# Mutating a nanobody against a bacterial monooxygenase

The target is a putative antibiotic biosynthesis monooxygenase from bacteria.

Target sequence: MIVMIVVRITLNVRAEKQMELLQTLLSLIEPVKKEKGCKSYAIFCDIKDKNSFCIMEEWTTQKDLNRHLKSLRFGVLLGTKPLLQKPPIVRIHTKAGVQGMAAVEEARAQGGE

Starting nanobody, numbered sequentially along its chain: DVQLVESGGGLVQAGGSLGLSCAASGTIRLILAMGWYRQAPGKQREMVATSFIGGYTEYADSAKGRFTISRDNAKNTVYLQMNSLKPEDTAVYYCNYLVLLASRTAKEYWGQGTQVTVSS

A model of the two together, with the target as the first chain:
Amino acid sequence: MIVMIVVRITLNVRAEKQMELLQTLLSLIEPVKKEKGCKSYAIFCDIKDKNSFCIMEEWTTQKDLNRHLKSLRFGVLLGTKPLLQKPPIVRIHTKAGVQGMAAVEEARAQGGE
Amino acid sequence: DVQLVESGGGLVQAGGSLGLSCAASGTIRLILAMGWYRQAPGKQREMVATSFIGGYTEYADSAKGRFTISRDNAKNTVYLQMNSLKPEDTAVYYCNYLVLLASRTAKEYWGQGTQVTVSS
Repeated sequence: MIVMIVVRITLNVRAEKQMELLQTLLSLIEPVKKEKGCKSYAIFCDIKDKNSFCIMEEWTTQKDLNRHLKSLRFGVLLGTKPLLQKPPIVRIHTKAGVQGMAAVEEARAQGGE
Repeated sequence: DVQLVESGGGLVQAGGSLGLSCAASGTIRLILAMGWYRQAPGKQREMVATSFIGGYTEYADSAKGRFTISRDNAKNTVYLQMNSLKPEDTAVYYCNYLVLLASRTAKEYWGQGTQVTVSS
């Protein structure tokens, strides 16, 4: 059975950095969609709050997700922290439950791409 | 297109220091990440340090406390200061840039590598 994993990432950007965040996020779409196991990668912005962005990812396996979390591309996403009002919020939904940023940190501690 | 040129490698005694630099030339719109990887004989290429746009940095555990990555965005140049070098740091060091292209895709570029040799 292939387990579908959903990743939700919330980014609250500082108003003067909105375009820089958007450019960075747009640069990641095609490279991430080409990663093995990526079923979807989409960016949403709150219609009522132009500083609130959400990234939705779907992955087929934990192995493929872990490779993504270790990747240079995911590092670019984490590198947007100075543009944000608060730390990014990560929620990883699997059949075992919901994980947060600690799972990202754990995966990246095993080395990069 | 983009071309990367590393410099600063060489032979040094254990405990010594070396500085590496990597300059990017060509048509560059935006650099999302600049970093250093290394490959020792018989081992897989591994990340040493990466500097991301916005100033976030990551280091391999083996590099923390001894190596410092820095960047000069105006010159499209990344540096790696390596202190307290050990024989196990002997490797070919490669710079790696993640560059945003006009097509709005990101592409990785690699240098040709520079040899660092640390003698005991």

All structures and outcomes described here are computed predictions, and none has been measured in the laboratory.

## Round 1: F52I, R104Y, A106S

With F52I in CDR2 and R104Y and A106S in CDR3, the modelled interface holds level. The smaller I52 keeps target G75 and V76 but loses L72, while Y104 only grazes the target. S106 trades packing against target P31 for hydrogen bonds to S27. Gains and losses may cancel, and the starting design remains the running best.

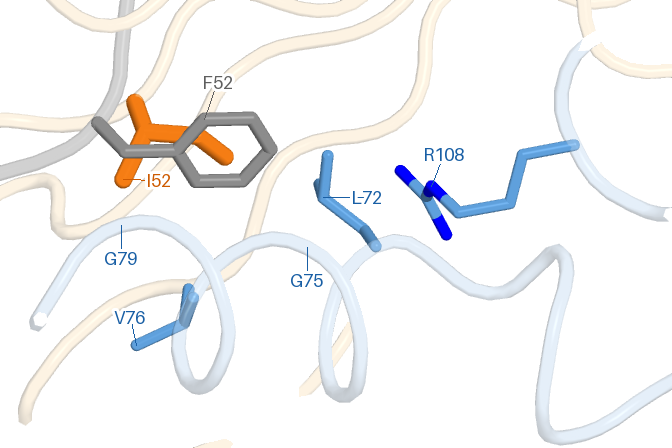
F52I, with the old side chain gray, the new one orange, and target residues including L72, G75 and V76 blue. Each close-up shows one of several predicted models, with close polar atoms joined by dashes; a bond that most other predictions lack is treated as absent in the text.

## Round 2: E58Y

The modelled interface deteriorates with E58Y in CDR2. The glutamate forms a salt bridge with target R108, which neutral tyrosine cannot replace. The mutant has no reliable pose, suggesting that the charge pair helps position the nanobody.

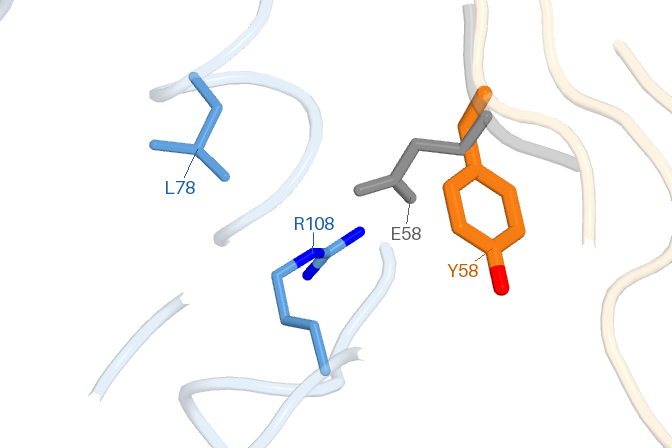
E58Y beside target L78 and R108.

## Round 3: E58N, E108A

Pairing E58N with E108A in CDR3 also makes the modelled interface deteriorate. Asparagine lacks the charge to pair with target R108, and alanine shortens a side chain that rests against target L72. The pose is uncertain, and either loss could be responsible.

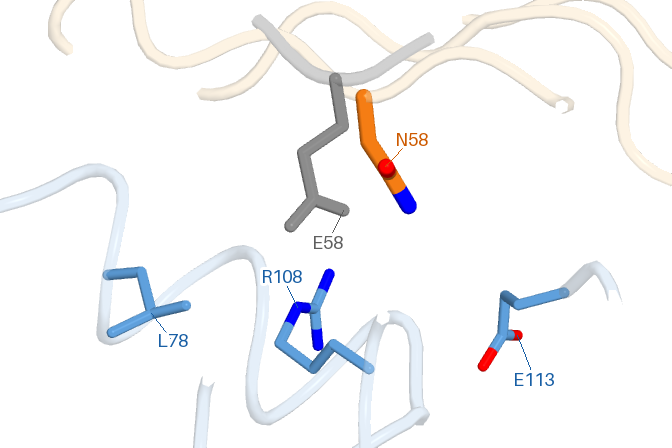
E58N near target L78, R108 and E113.

## Round 4: I53V, T105V

I53V in CDR2 and T105V in CDR3 leave the modelled interface about the same. Position 53 only brushes the target with either side chain, and position 105 makes no lasting contact, so there is probably little to gain or lose. Neither mutation is kept.

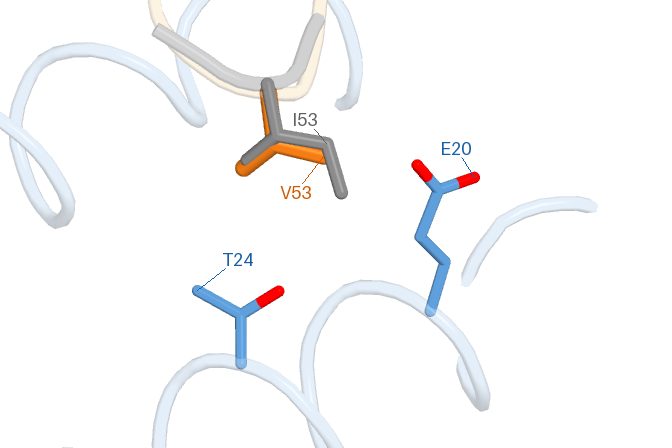
I53V with target E20 and T24.

## Round 5: Y56V, L98D, L100F

When Y56V in CDR2 joins L98D and L100F in CDR3, the modelled interface deteriorates. In the running best, Y56 lies against target L78 and G79, L98 against target L72, and L100 against target S27. The mutant cannot be placed reliably. A charge beside a leucine and the loss of a broad ring are plausible costs, though their effects cannot be separated.

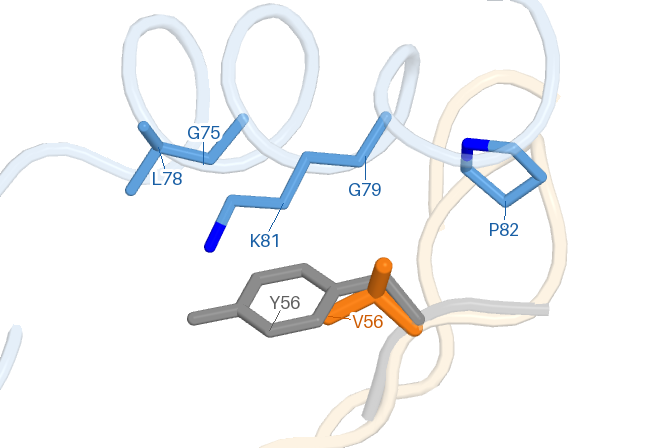
Y56V laid onto the earlier design's pose, near target L78, G79, K81 and P82.

## Round 6: I53Y, G54N, E58K

The CDR2 mutations I53Y, G54N and E58K cause the modelled interface to deteriorate. Positions 53 and 54 have little contact to lose, but E58K sets a positive charge where target R108 had a negative partner. Repulsion is a reasonable guess, although no dependable pose emerges.

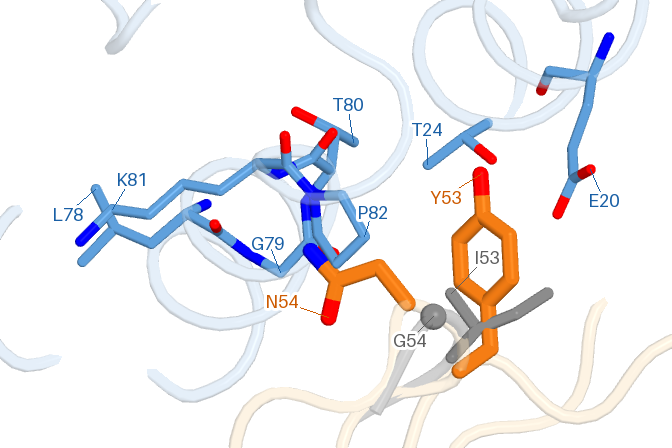
G54N and I53Y laid onto the earlier design's pose, near target E20, T24, G79 and P82.

## Round 7: G54F

With G54F in CDR2, the modelled interface improves greatly. Glycine, lacking a side chain, only skims target G79 and P82, whereas phenylalanine settles against T80, P82 and L83. The ring probably buries a largely nonpolar patch that was left uncovered.

Elsewhere, binder A33 reaches target L72, binder L98 reaches target V76, and binder A106 forms a backbone hydrogen bond with target S27, which loses its packing with binder L100. This design becomes the running best.

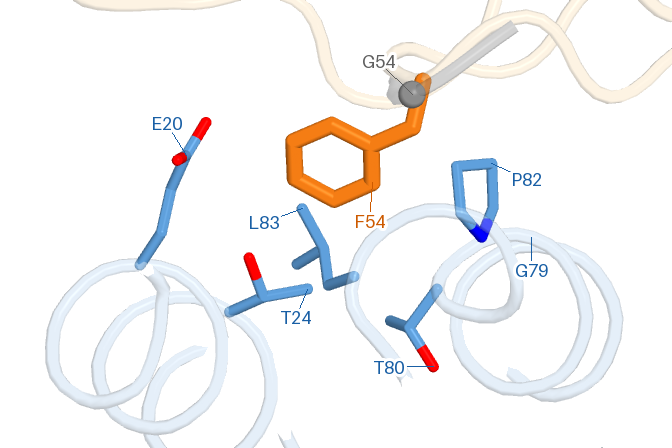
G54F with target G79, T80, P82 and L83.

## Round 8: Y59M

Y59M in CDR2 makes no appreciable difference to the modelled interface. Neither side chain engages the target consistently, despite sitting next to the binder's salt-bridging E58. Y59 stays.

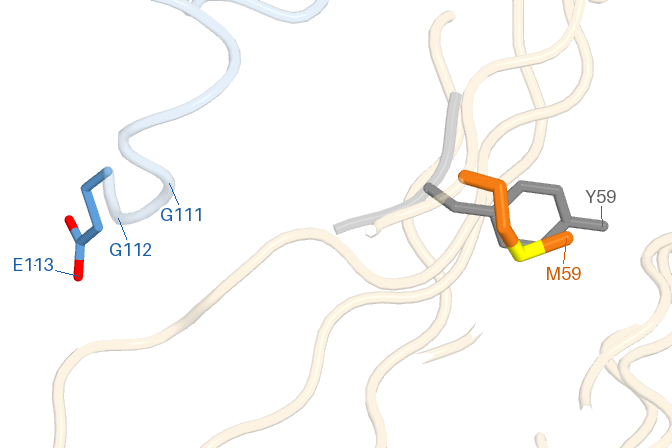
Y59M near target G111, G112 and E113.

## Round 9: T57R

After T57R in CDR2, the modelled interface is essentially unchanged. Threonine has no stable partner on the target, and the longer, charged arginine finds none either. The mutation is set aside.

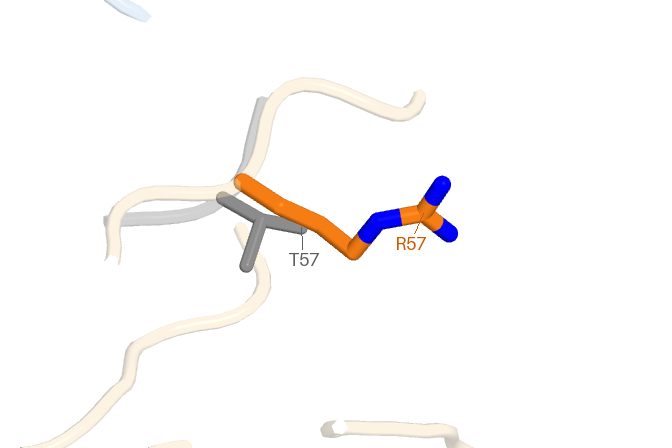
T57R, with no target residue close enough to draw.

## Round 10: F54L

The modelled interface deteriorates sharply with F54L. Leucine keeps target T80 and L83 but exchanges P82 for G79. The pose shifts, and although CDR3 picks up contacts with target S27 and P31, binder L32 and L98 lose target V76 and binder A33 loses target L72. Hydrophobicity alone seems insufficient here, and the broad, flat ring may steady the whole arrangement. F54 stays.

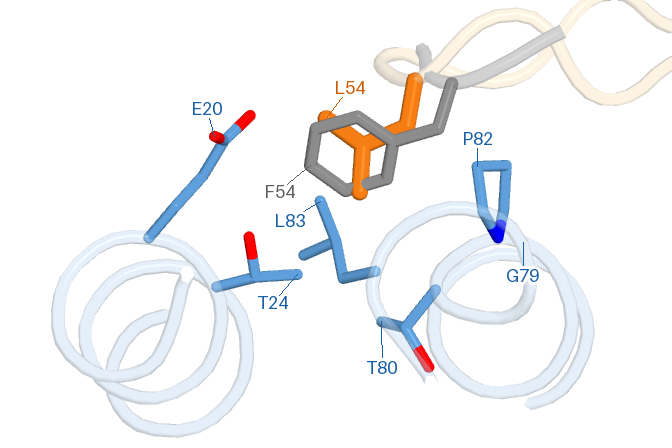
F54L beside target G79, T80, P82 and L83.

## Round 11: A33E, E58N, L98F

Combining A33E in CDR1 with E58N and L98F makes the modelled interface deteriorate severely. A33E puts a charge where alanine meets target L72, E58N removes the salt bridge, and L98F enlarges a residue touching target L72, R73 and V76. Without a trustworthy pose, no single mutation can be blamed.

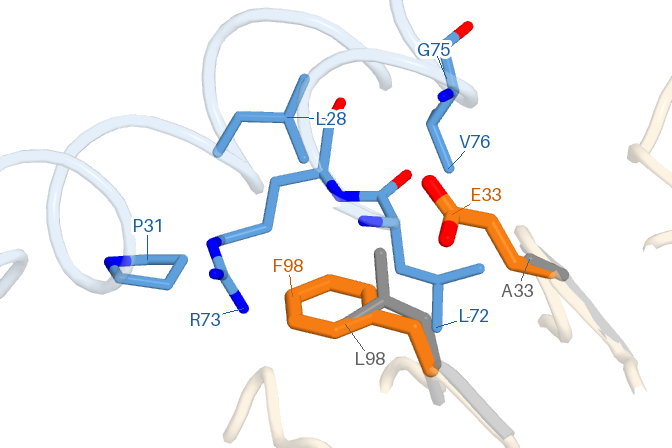
L98F and A33E laid onto the earlier design's pose, near target L28, P31, L72 and V76.

## Round 12: F54G, L98F, K107Y

Under F54G and the CDR3 mutations L98F and K107Y, the modelled interface again deteriorates steeply. F98 adds target P31 to the leucine's contacts, and position 107 remains unengaged. G54, however, gives up the packing against target T80, P82 and L83. Since this reverses round 7, the missing ring is the likeliest cause.

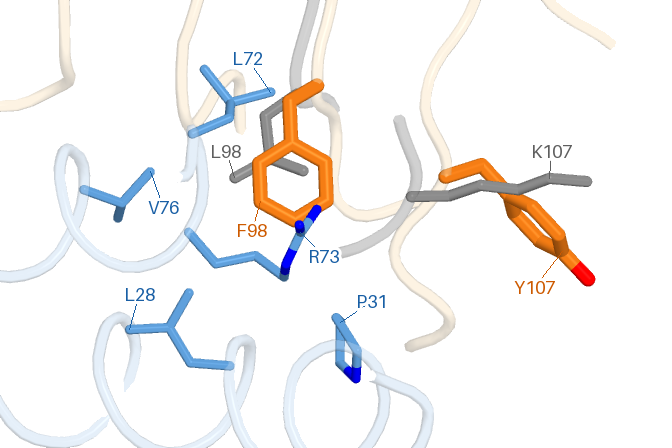
L98F and K107Y with target L28, P31, L72, R73 and V76.

## Round 13: Y97W

Y97W in CDR3 leaves the modelled interface much as it was. Both rings make only glancing contact with target L72, so the extra bulk apparently goes unused. The running best still carries G54F alone.

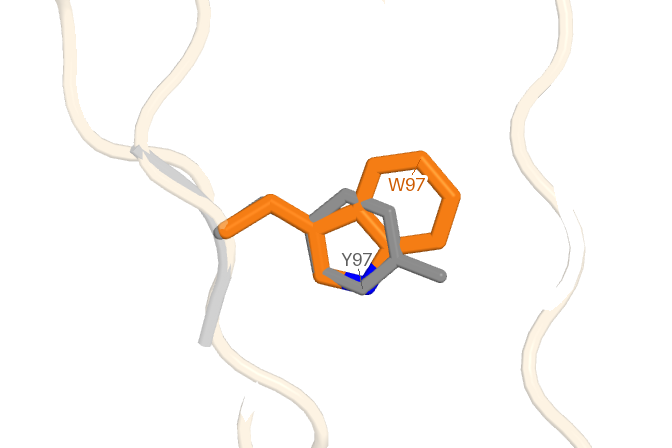
Y97W, with no target residue near enough to be shown.

## Round 14: L32Q, L98F, A102L

L32Q in CDR1, together with L98F and A102L in CDR3, improves the modelled interface. Q32 exchanges packing against target V76 for a hydrogen bond to S27. F98 keeps target L72, R73 and V76 and extends to L28 and P31, a mostly nonpolar surface suited to a ring. Position 102 has no persistent contact before or after.

Binder Y56 also gains a hydrogen bond to target K81, while binder A106 loses its bond to target S27. Q32 and F98 are both plausible contributors, but neither is tested alone. All three mutations enter the running best.

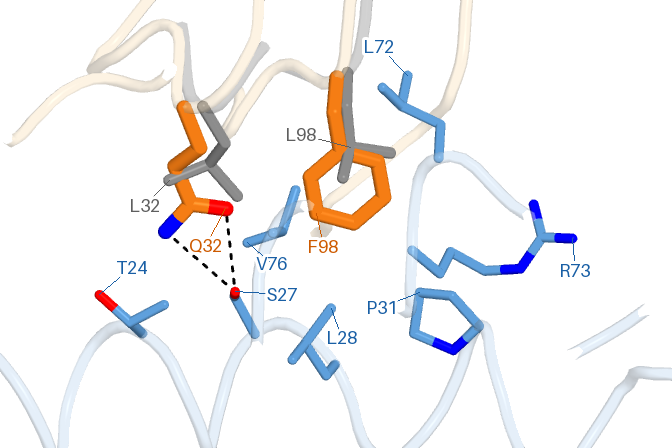
L98F and L32Q among target S27, L28, P31, L72 and V76.

## Round 15: F52W, F98W

With F52W and F98W, the modelled interface deteriorates badly. F52 lies against target G75, V76 and G79, and F98 already spans the patch around target L28 and L72. The mutant finds no convincing pose, perhaps because tryptophan is too bulky at one or both sites.

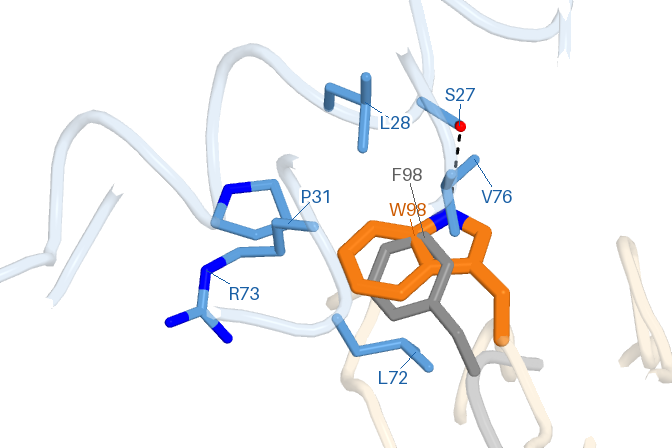
F98W near target L28, P31, L72, R73 and V76.

## Round 16: F52Y, Y56W

The CDR2 mutations F52Y and Y56W improve the modelled interface. Y52 preserves the packing against target G75, V76 and G79 and adds a hydrogen bond to R108, presumably through its hydroxyl. W56 loses the hydrogen bond to target K81 but still covers L78, G79, K81 and P82. Binder Q32 now also touches target V76. The new bond, the larger ring or both may account for the gain, and both mutations are kept.

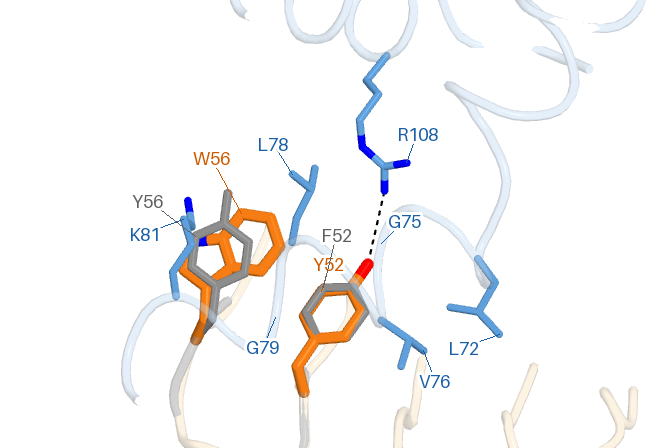
Y56W and F52Y with target G75, V76, L78, G79, K81 and R108.

## The overall best design

The best design carries L32Q, F52Y, G54F, Y56W, L98F and A102L. Its modelled interface is confidently predicted and greatly improved over the start.

Final sequence: DVQLVESGGGLVQAGGSLGLSCAASGTIRLIQAMGWYRQAPGKQREMVATSYIFGWTEYADSAKGRFTISRDNAKNTVYLQMNSLKPEDTAVYYCNYFVLLLSRTAKEYWGQGTQVTVSS

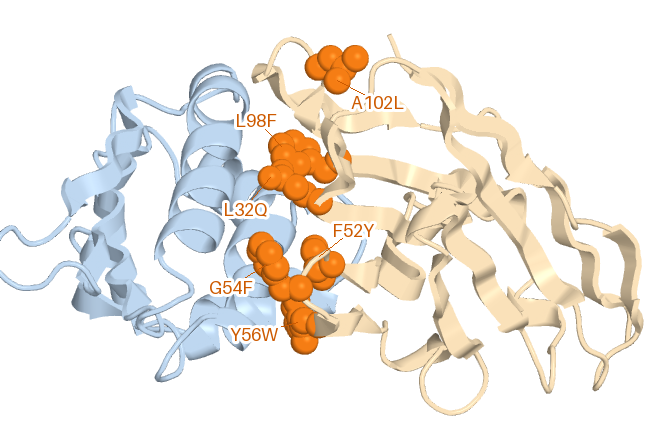
The final complex, with the target pale blue, the binder pale orange, and side chains that differ from the start as orange spheres.

## What this target wants from a binder

The predictions favor aromatic side chains laid across the target's helices. The clearest case is phenylalanine at binder position 54, covering target T80, P82 and L83. With support only from combined mutations, they also favor phenylalanine at 98 against target L28, P31, L72 and V76, tyrosine at 52 over target G75 and V76, and tryptophan at 56 along target L78 to P82.

Polar contacts frame this packing. Glutamate is favored at binder position 58, opposite target R108. In the best model, binder Q32 hydrogen-bonds to target S27, and binder E108 forms a salt bridge with target R73.

The predictions argue against glycine or leucine at 54 and against losing the negative charge at 58. More tentatively, they disfavor acidic residues at 33 or 98, beside target L72, and tryptophan at 52 and 98 together. The mutations tried at peripheral positions 57, 59, 97 and 105 offer no predicted benefit.